# Mutating a minibinder against a Flavobacterium SRPBCC protein

Our target was an SRPBCC domain-containing protein from Flavobacterium.

Target sequence: MDISEKEPLIYDLALDAPIQKVWQAISDKDKMVQWYFPMMEDFKPQVGFVTQFDVVHPESGNHYQHKWTVTEALDQRKLSYEWNYPDYPGNGLLTFELEPNGDKTHLKLTFKALESFEPQKYPELSMANFNEGWTYFTNALADFVNKQ

Starting minibinder: MESAIDEFLEEAIERFRAAARNRGSLSPEAVVALYFAVYQEAIEHFGEEDAREIVRAVMRQVYGQRT

In silico complex, binder last:
Amino acid sequence: MDISEKEPLIYDLALDAPIQKVWQAISDKDKMVQWYFPMMEDFKPQVGFVTQFDVVHPESGNHYQHKWTVTEALDQRKLSYEWNYPDYPGNGLLTFELEPNGDKTHLKLTFKALESFEPQKYPELSMANFNEGWTYFTNALADFVNKQ
Amino acid sequence: MESAIDEFLEEAIERFRAAARNRGSLSPEAVVALYFAVYQEAIEHFGEEDAREIVRAVMRQVYGQRT
Repeated sequence: MDISEKEPLIYDLALDAPIQKVWQAISDKDKMVQWYFPMMEDFKPQVGFVTQFDVVHPESGNHYQHKWTVTEALDQRKLSYEWNYPDYPGNGLLTFELEPNGDKTHLKLTFKALESFEPQKYPELSMANFNEGWTYFTNALADFVNKQ
Repeated sequence: MESAIDEFLEEAIERFRAAARNRGSLSPEAVVALYFAVYQEAIEHFGEEDAREIVRAVMRQVYGQRT
């Protein structure tokens, strides 16, 4: 495990939306394509559900096939899935945790490496680059649910 | 309609490639952010259904360039 991969990335969001709306945003494929991945395939919040979809780098032509495997799904409370790219080393765990905040929602997103993405070989899969991506996605999620 | 979509697609692909060159090494997630910028703009011009097809077309053309 690379030393840069030792600590998880953690994001805390105070969302101006009720918990049912936030849950739909992270677990319903028709919502997820609107803020998260517009090219994603089907998704079900069921332990063991697997989905794959491709993201192609526009200059290099590299295929970053995403593979997600749901490991936890507790309605309106917690959603976790493993996150890897079949053609690349590494495996991560993404976890969403939701808590009521009055009639609103607090969401915690955690991303941690379970197996090294080998960032010395593949710098595009560094934790710094994951941080850039998750910063973008957490802002997009907040914008999506706060506007609905 | 077809001509406007084709022009949008061509311009979107070029902006997308230029952004990738100027950003250095991009993570797959940062690449998705660029695709999403195309999607959001396409919704404004062509509606959601056509926007999804436009994003898929961008991906297909980028995929074809690898060969």

Every structure and effect here was computed, by comparing predicted interfaces, and none was measured.

## p.Arg66Phe

We began near the end of binder helix 3, at Arg66, whose contacts were unknown because the starting design could not be placed reliably. The variant ranked higher and became the parent, our best design so far. Phe66 lay against target Val56, Pro58, Ser60 and Gly61, with a backbone hydrogen bond to His63. A flat ring probably suited this loop better than a flexible, charged chain.

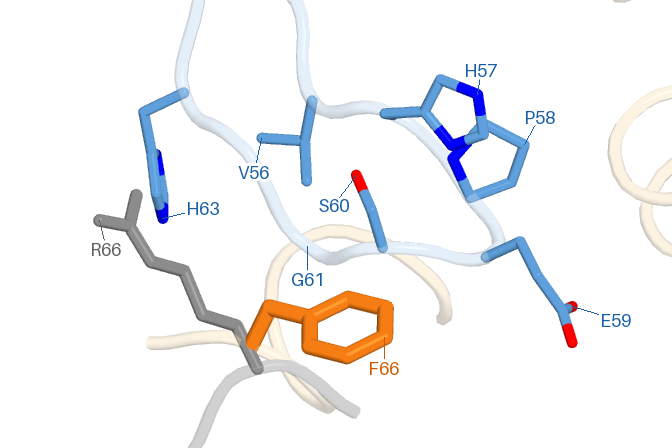
p.Arg66Phe beside target Val56 to Gly61 and His63, with the old binder overlaid on the new pose, the old side chain gray, the new one orange and target residues blue. Throughout, dashed lines are the polar contacts of just the one model drawn; some don't hold up in repeat predictions, and the text doesn't count them.

## p.Arg17Tyr/p.Glu29Ser

In helix 1, Arg17 rested on target Pro58. In helix 2, Glu29 hydrogen-bonded to target His66 and Tyr85 and touched Phe137. The calculation favored the pair, and both were kept. Tyr17 only grazed Pro58, while Ser29 hydrogen-bonded to target Glu132 and met Tyr136. The binder shifted, bringing its Leu26 onto the target's His57–Glu59 loop. That reseating may have helped, but neither mutation could be credited alone.

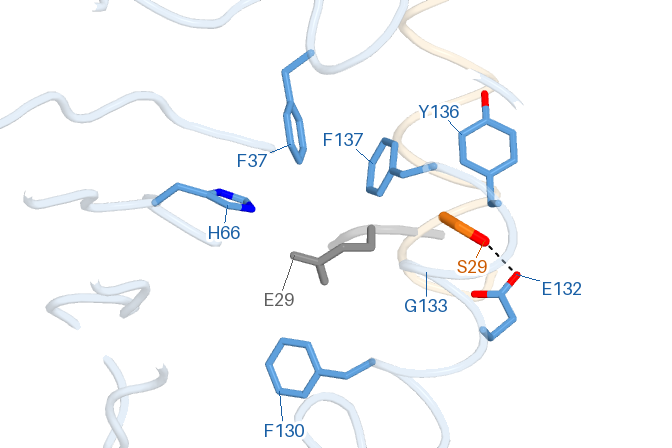
p.Glu29Ser near target His66, Glu132, Tyr136 and Phe137.

## p.Tyr39Leu/p.Arg52Ala

Tyr39, in helix 2, touched target Pro38. Arg52, in helix 3, sat near the like-charged target Lys29, but also contacted Val33 and hydrogen-bonded to the backbone of Pro38 and Met40. This variant ranked far lower, with no dependable pose. Losing the ring, the hydrogen bonds or both may have outweighed any relief from repulsion.

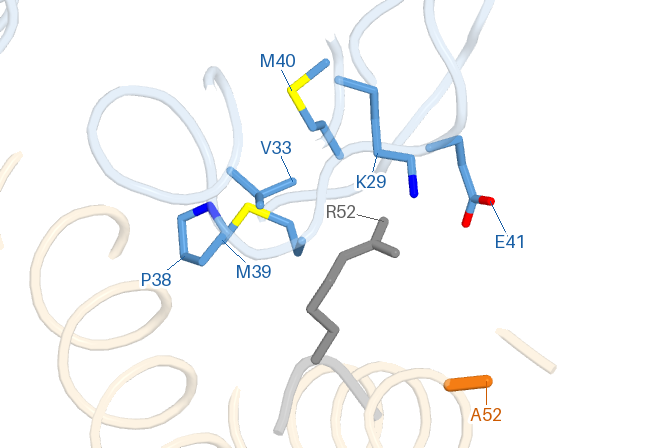
p.Arg52Ala, overlaid on the parent's pose, near target Lys29, Val33, Pro38 and Met40.

## p.Val62Ile

Val62, in helix 3, nestled against target Val56 and Pro58. With isoleucine, we expected a much weaker binder. Ile62 retained only Pro58, the pose moved, and binder Leu26 left target Pro58 and Glu59. There was apparently little room for an extra carbon.

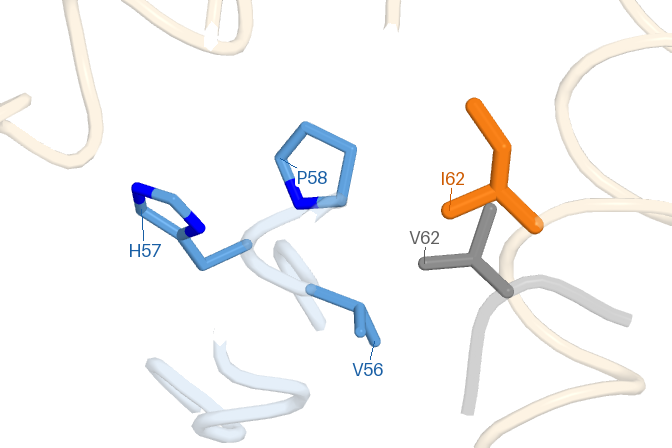
p.Val62Ile beside target Val56, His57 and Pro58.

## p.Pro28Ile

Pro28, early in helix 2, touched target Asn129. Isoleucine was strongly favored by the calculation and was carried forward. It reached target Tyr64, while binder Val32 gained target Val55 and binder Val55 gained target Pro38. The added hydrophobic packing seemed to outweigh the loss of hydrogen bonds, including the one from binder Ser29 to target Glu132.

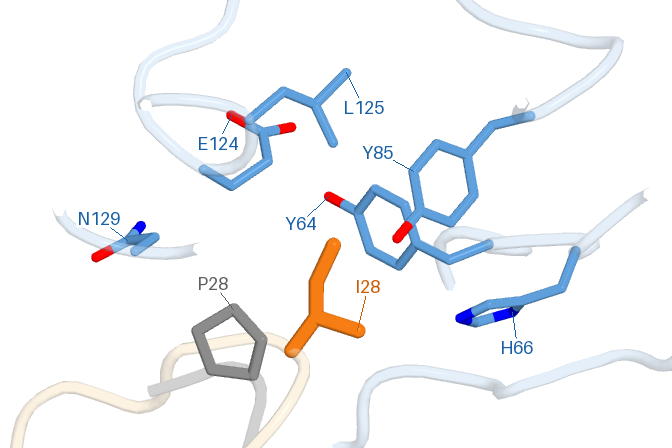
p.Pro28Ile near target Tyr64 and Asn129.

## p.Met59Gln

Met59, in helix 3, lay across target Met39, Asp54, Val55 and Val56. The ranking was essentially unchanged, so methionine stayed. Gln59 still touched both valines and hydrogen-bonded to the backbone of Asp54 and Val56, perhaps compensating for packing lost here and at binder Tyr35 and Val55.

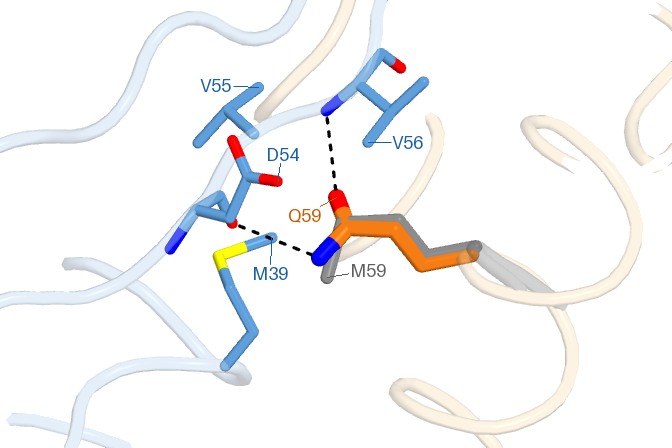
p.Met59Gln beside target Met39, Asp54, Val55 and Val56.

## p.Val31Glu

Val31, in helix 2, sat against target Val55, His57 and Pro58. Glutamate was heavily disfavored, and the binder could no longer be placed with confidence. A longer, charged side chain was probably costly to bury on this largely nonpolar patch.

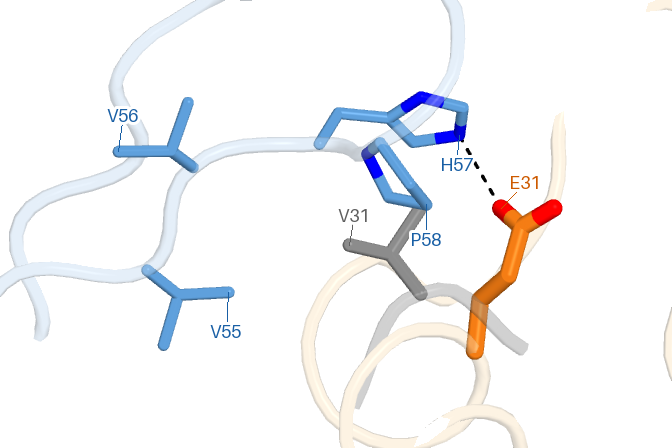
p.Val31Glu by target Val55, His57 and Pro58.

## p.Tyr17Val/p.Val31Leu

Next, that same valine became leucine, alongside a change at Tyr17, which only brushed target Pro58. The pair ranked far below the parent. Val17 remained marginal, and Leu31 kept valine's partners and added target Tyr64, but binder Leu26 lost its hold on the His57–Glu59 loop. Extra bulk at position 31 may have displaced it, though the two mutations were not separated.

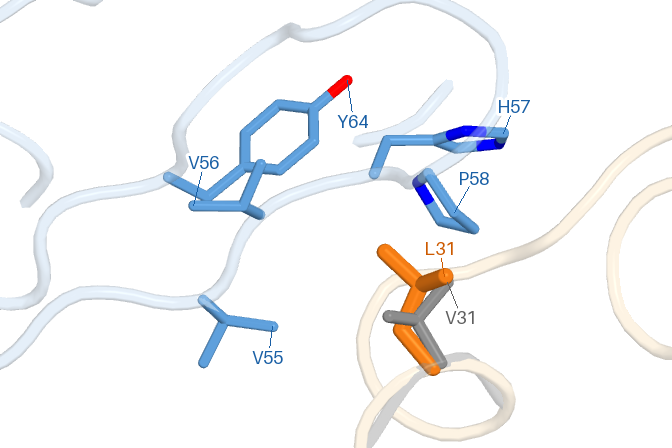
p.Val31Leu among target Val55, His57, Pro58 and Tyr64.

## p.Phe16Ile

Phe16, in helix 1, leaned on target Pro58. The isoleucine variant was expected to be a weaker binder. Ile16 still touched Pro58, as binder Tyr17 and Ala20 now did, but binder Leu26 lost its packing against the loop. Phenylalanine's shape may have helped keep Leu26 in position.

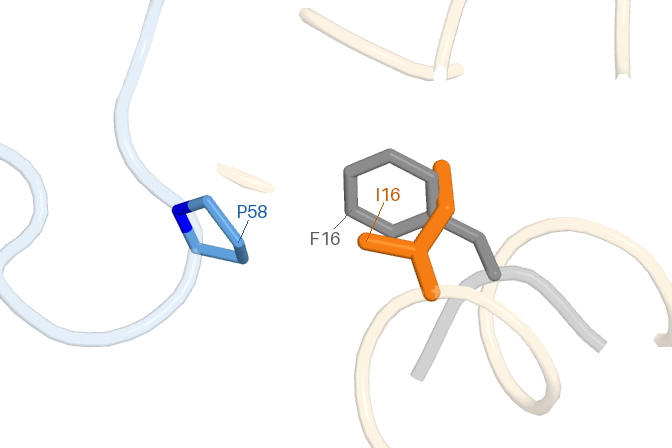
p.Phe16Ile beside target Pro58.

## p.Leu26Ala

Leu26 itself, in the loop before helix 2, covered target His57, Pro58 and Glu59 and made a backbone hydrogen bond to His57. Alanine ranked lower. It only skimmed target His57 and Glu124, and binder Val32 and Tyr35 lost target Val55. Binder Ser25 took up a backbone bond to His57, which apparently could not replace leucine's packing.

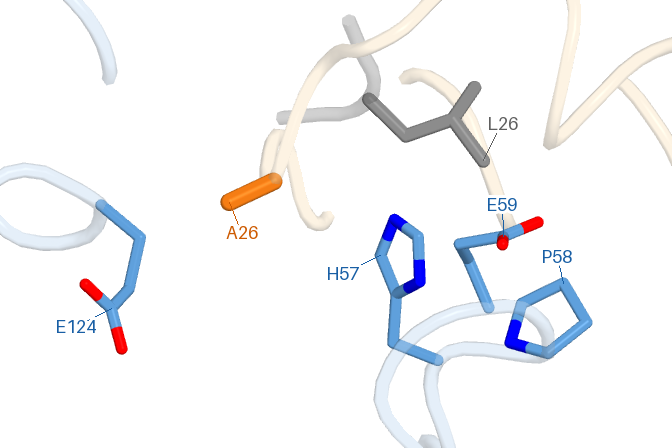
p.Leu26Ala near target His57, Pro58, Glu59 and Glu124.

## p.Tyr35His

Tyr35, in helix 2, contacted target Met39 and Val55 and hydrogen-bonded to the backbone of Val56. The calculation strongly disfavored histidine and found no reliable pose. Histidine can form hydrogen bonds, but it was probably too short to reproduce this one.

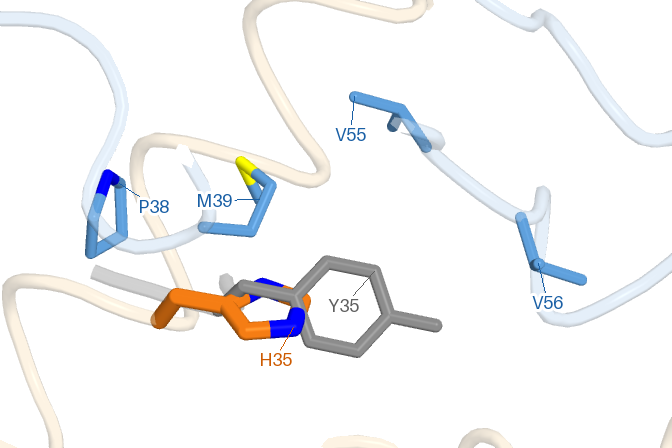
p.Tyr35His near target Met39, Val55 and Val56.

## p.Tyr35Phe

Phenylalanine kept the ring that met target Met39 and Val55, removing only the hydroxyl. It too ranked far lower and left the pose uncertain. Together, these variants suggested that the hydroxyl's reach to the target Val56 backbone anchored the binder.

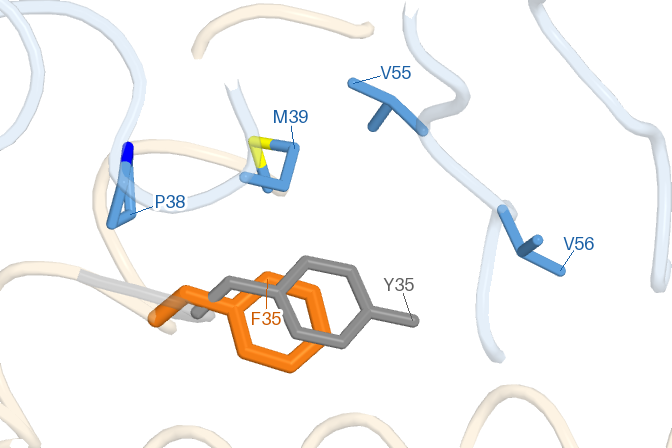
p.Tyr35Phe near target Met39, Val55 and Val56.

## p.Phe16Trp

We returned to Phe16 and its contact with target Pro58, this time with a larger ring. A much weaker binder was predicted. Trp16 scarcely reached Pro58, and binder Leu26 lost target Glu59. With isoleucine also disfavored, the site seemed to need a particular shape, beyond being hydrophobic or aromatic.

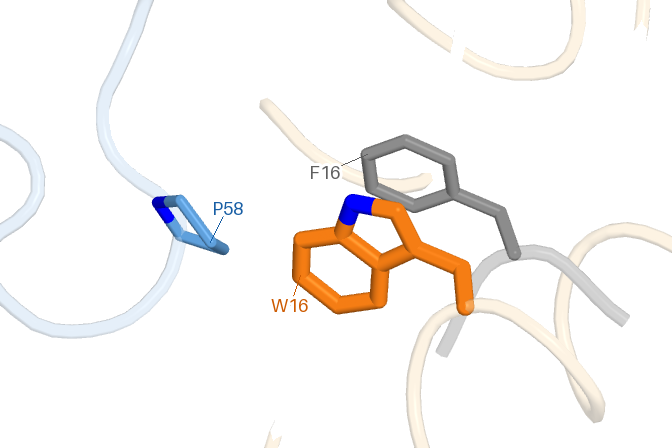
p.Phe16Trp beside target Pro58.

## p.Phe66Leu

In the current parent, Phe66 spanned target Pro58, Glu59, Ser60 and Gly61. Leucine dropped the design far down the ranking. It held Pro58 and Gly61 but missed the residues between them, suggesting that the ring's broad face mattered.

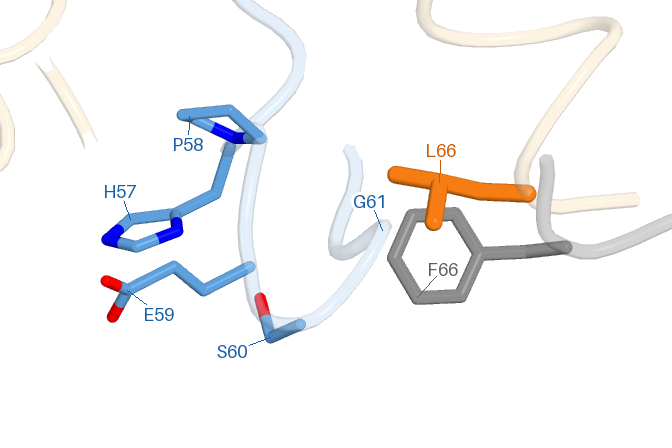
p.Phe66Leu along target Pro58 to Gly61.

## p.Leu26Val

Valine offered a shorter, branched alternative to Leu26 on target His57, Pro58 and Glu59. It was sharply disfavored. Val26 kept only His57, including the backbone bond, while binder Tyr35 lost target Val55 and its hydrogen bond to Val56. Like alanine, valine probably lacked the reach, and the disturbance to Tyr35 may explain its larger penalty.

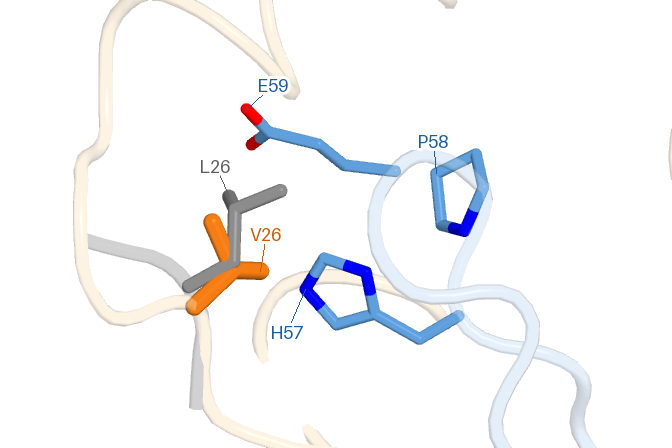
p.Leu26Val beside target His57, Pro58 and Glu59.

## p.Phe36Met

Phe36, in helix 2, touched target Gln34, Trp35 and Pro38. Methionine ranked higher and entered the parent. It kept those partners and added target Tyr36, while binder Tyr39 reached target Gln34 and binder Gln40 hydrogen-bonded to that residue's backbone. A flexible side chain may have let the helix settle more snugly.

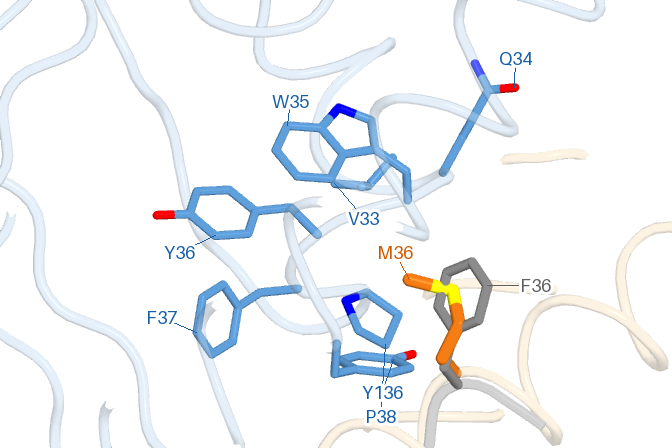
p.Phe36Met against target Gln34, Trp35, Tyr36 and Pro38.

## p.Tyr39Phe/p.Ala57Gln

Tyr39 now rested on target Gln34 and Pro38, whereas Ala57, in helix 3, had no consistent partner. The calculation disfavored this pair. Phe39 added target Val33, and Gln57 still made no lasting contact. Farther away, binder Leu26 lost packing on target His57 and Pro58, and binder Val31 lost target Val55. The local contacts did not explain this, and neither mutation could be singled out.

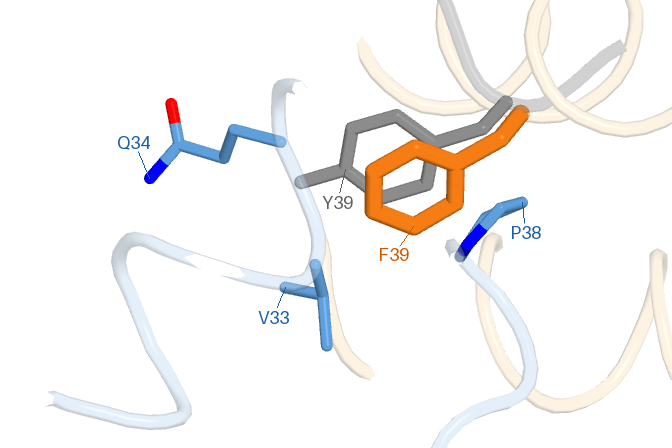
p.Tyr39Phe beside target Val33, Gln34 and Pro38.

## The resulting design

The best design carried p.Arg17Tyr/p.Pro28Ile/p.Glu29Ser/p.Phe36Met/p.Arg66Phe. It ranked far above the start and had a confidently predicted interface.

Final sequence: MESAIDEFLEEAIERFYAAARNRGSLSISAVVALYMAVYQEAIEHFGEEDAREIVRAVMRQVYGQFT

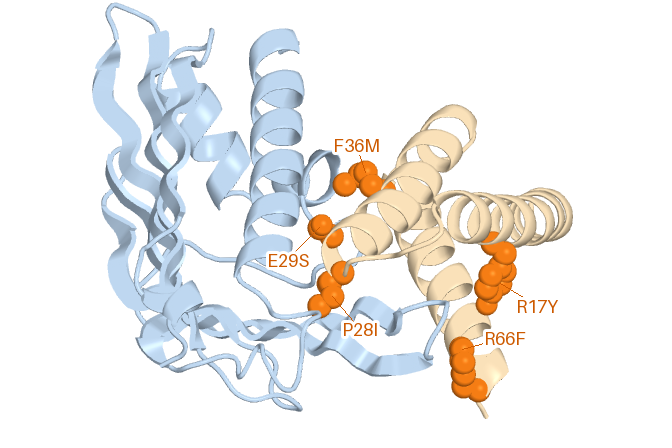
The whole final complex, with the target pale blue, the binder pale orange and side chains that differ from the start as orange spheres.

## What this target wants

The predictions favored a close, mostly hydrophobic fit around target Val55 to Gly61, centered on Pro58. On the binder, that meant phenylalanines at 16 and 66, leucine's reach at 26, and compact valines at 62 and probably 31. Tyr35 needed its hydroxyl, apparently for the target Val56 backbone. Position 59 accepted methionine or glutamine.

On either side, the calculation preferred hydrophobic Ile28 against target Tyr64 and flexible Met36 against target Gln34 to Pro38. Binder Tyr39 and Arg52 also contacted that second region, with Arg52 finally forming a salt bridge to target Asp30, although neither was mutated alone.

The predictions argued against a negative charge at binder position 31, extra bulk at 16 or 62, and smaller side chains at 16, 26, 35 or 66. Even conservative swaps could be costly, and lower-ranking variants repeatedly loosened binder Leu26 from the target loop despite gaining contacts elsewhere.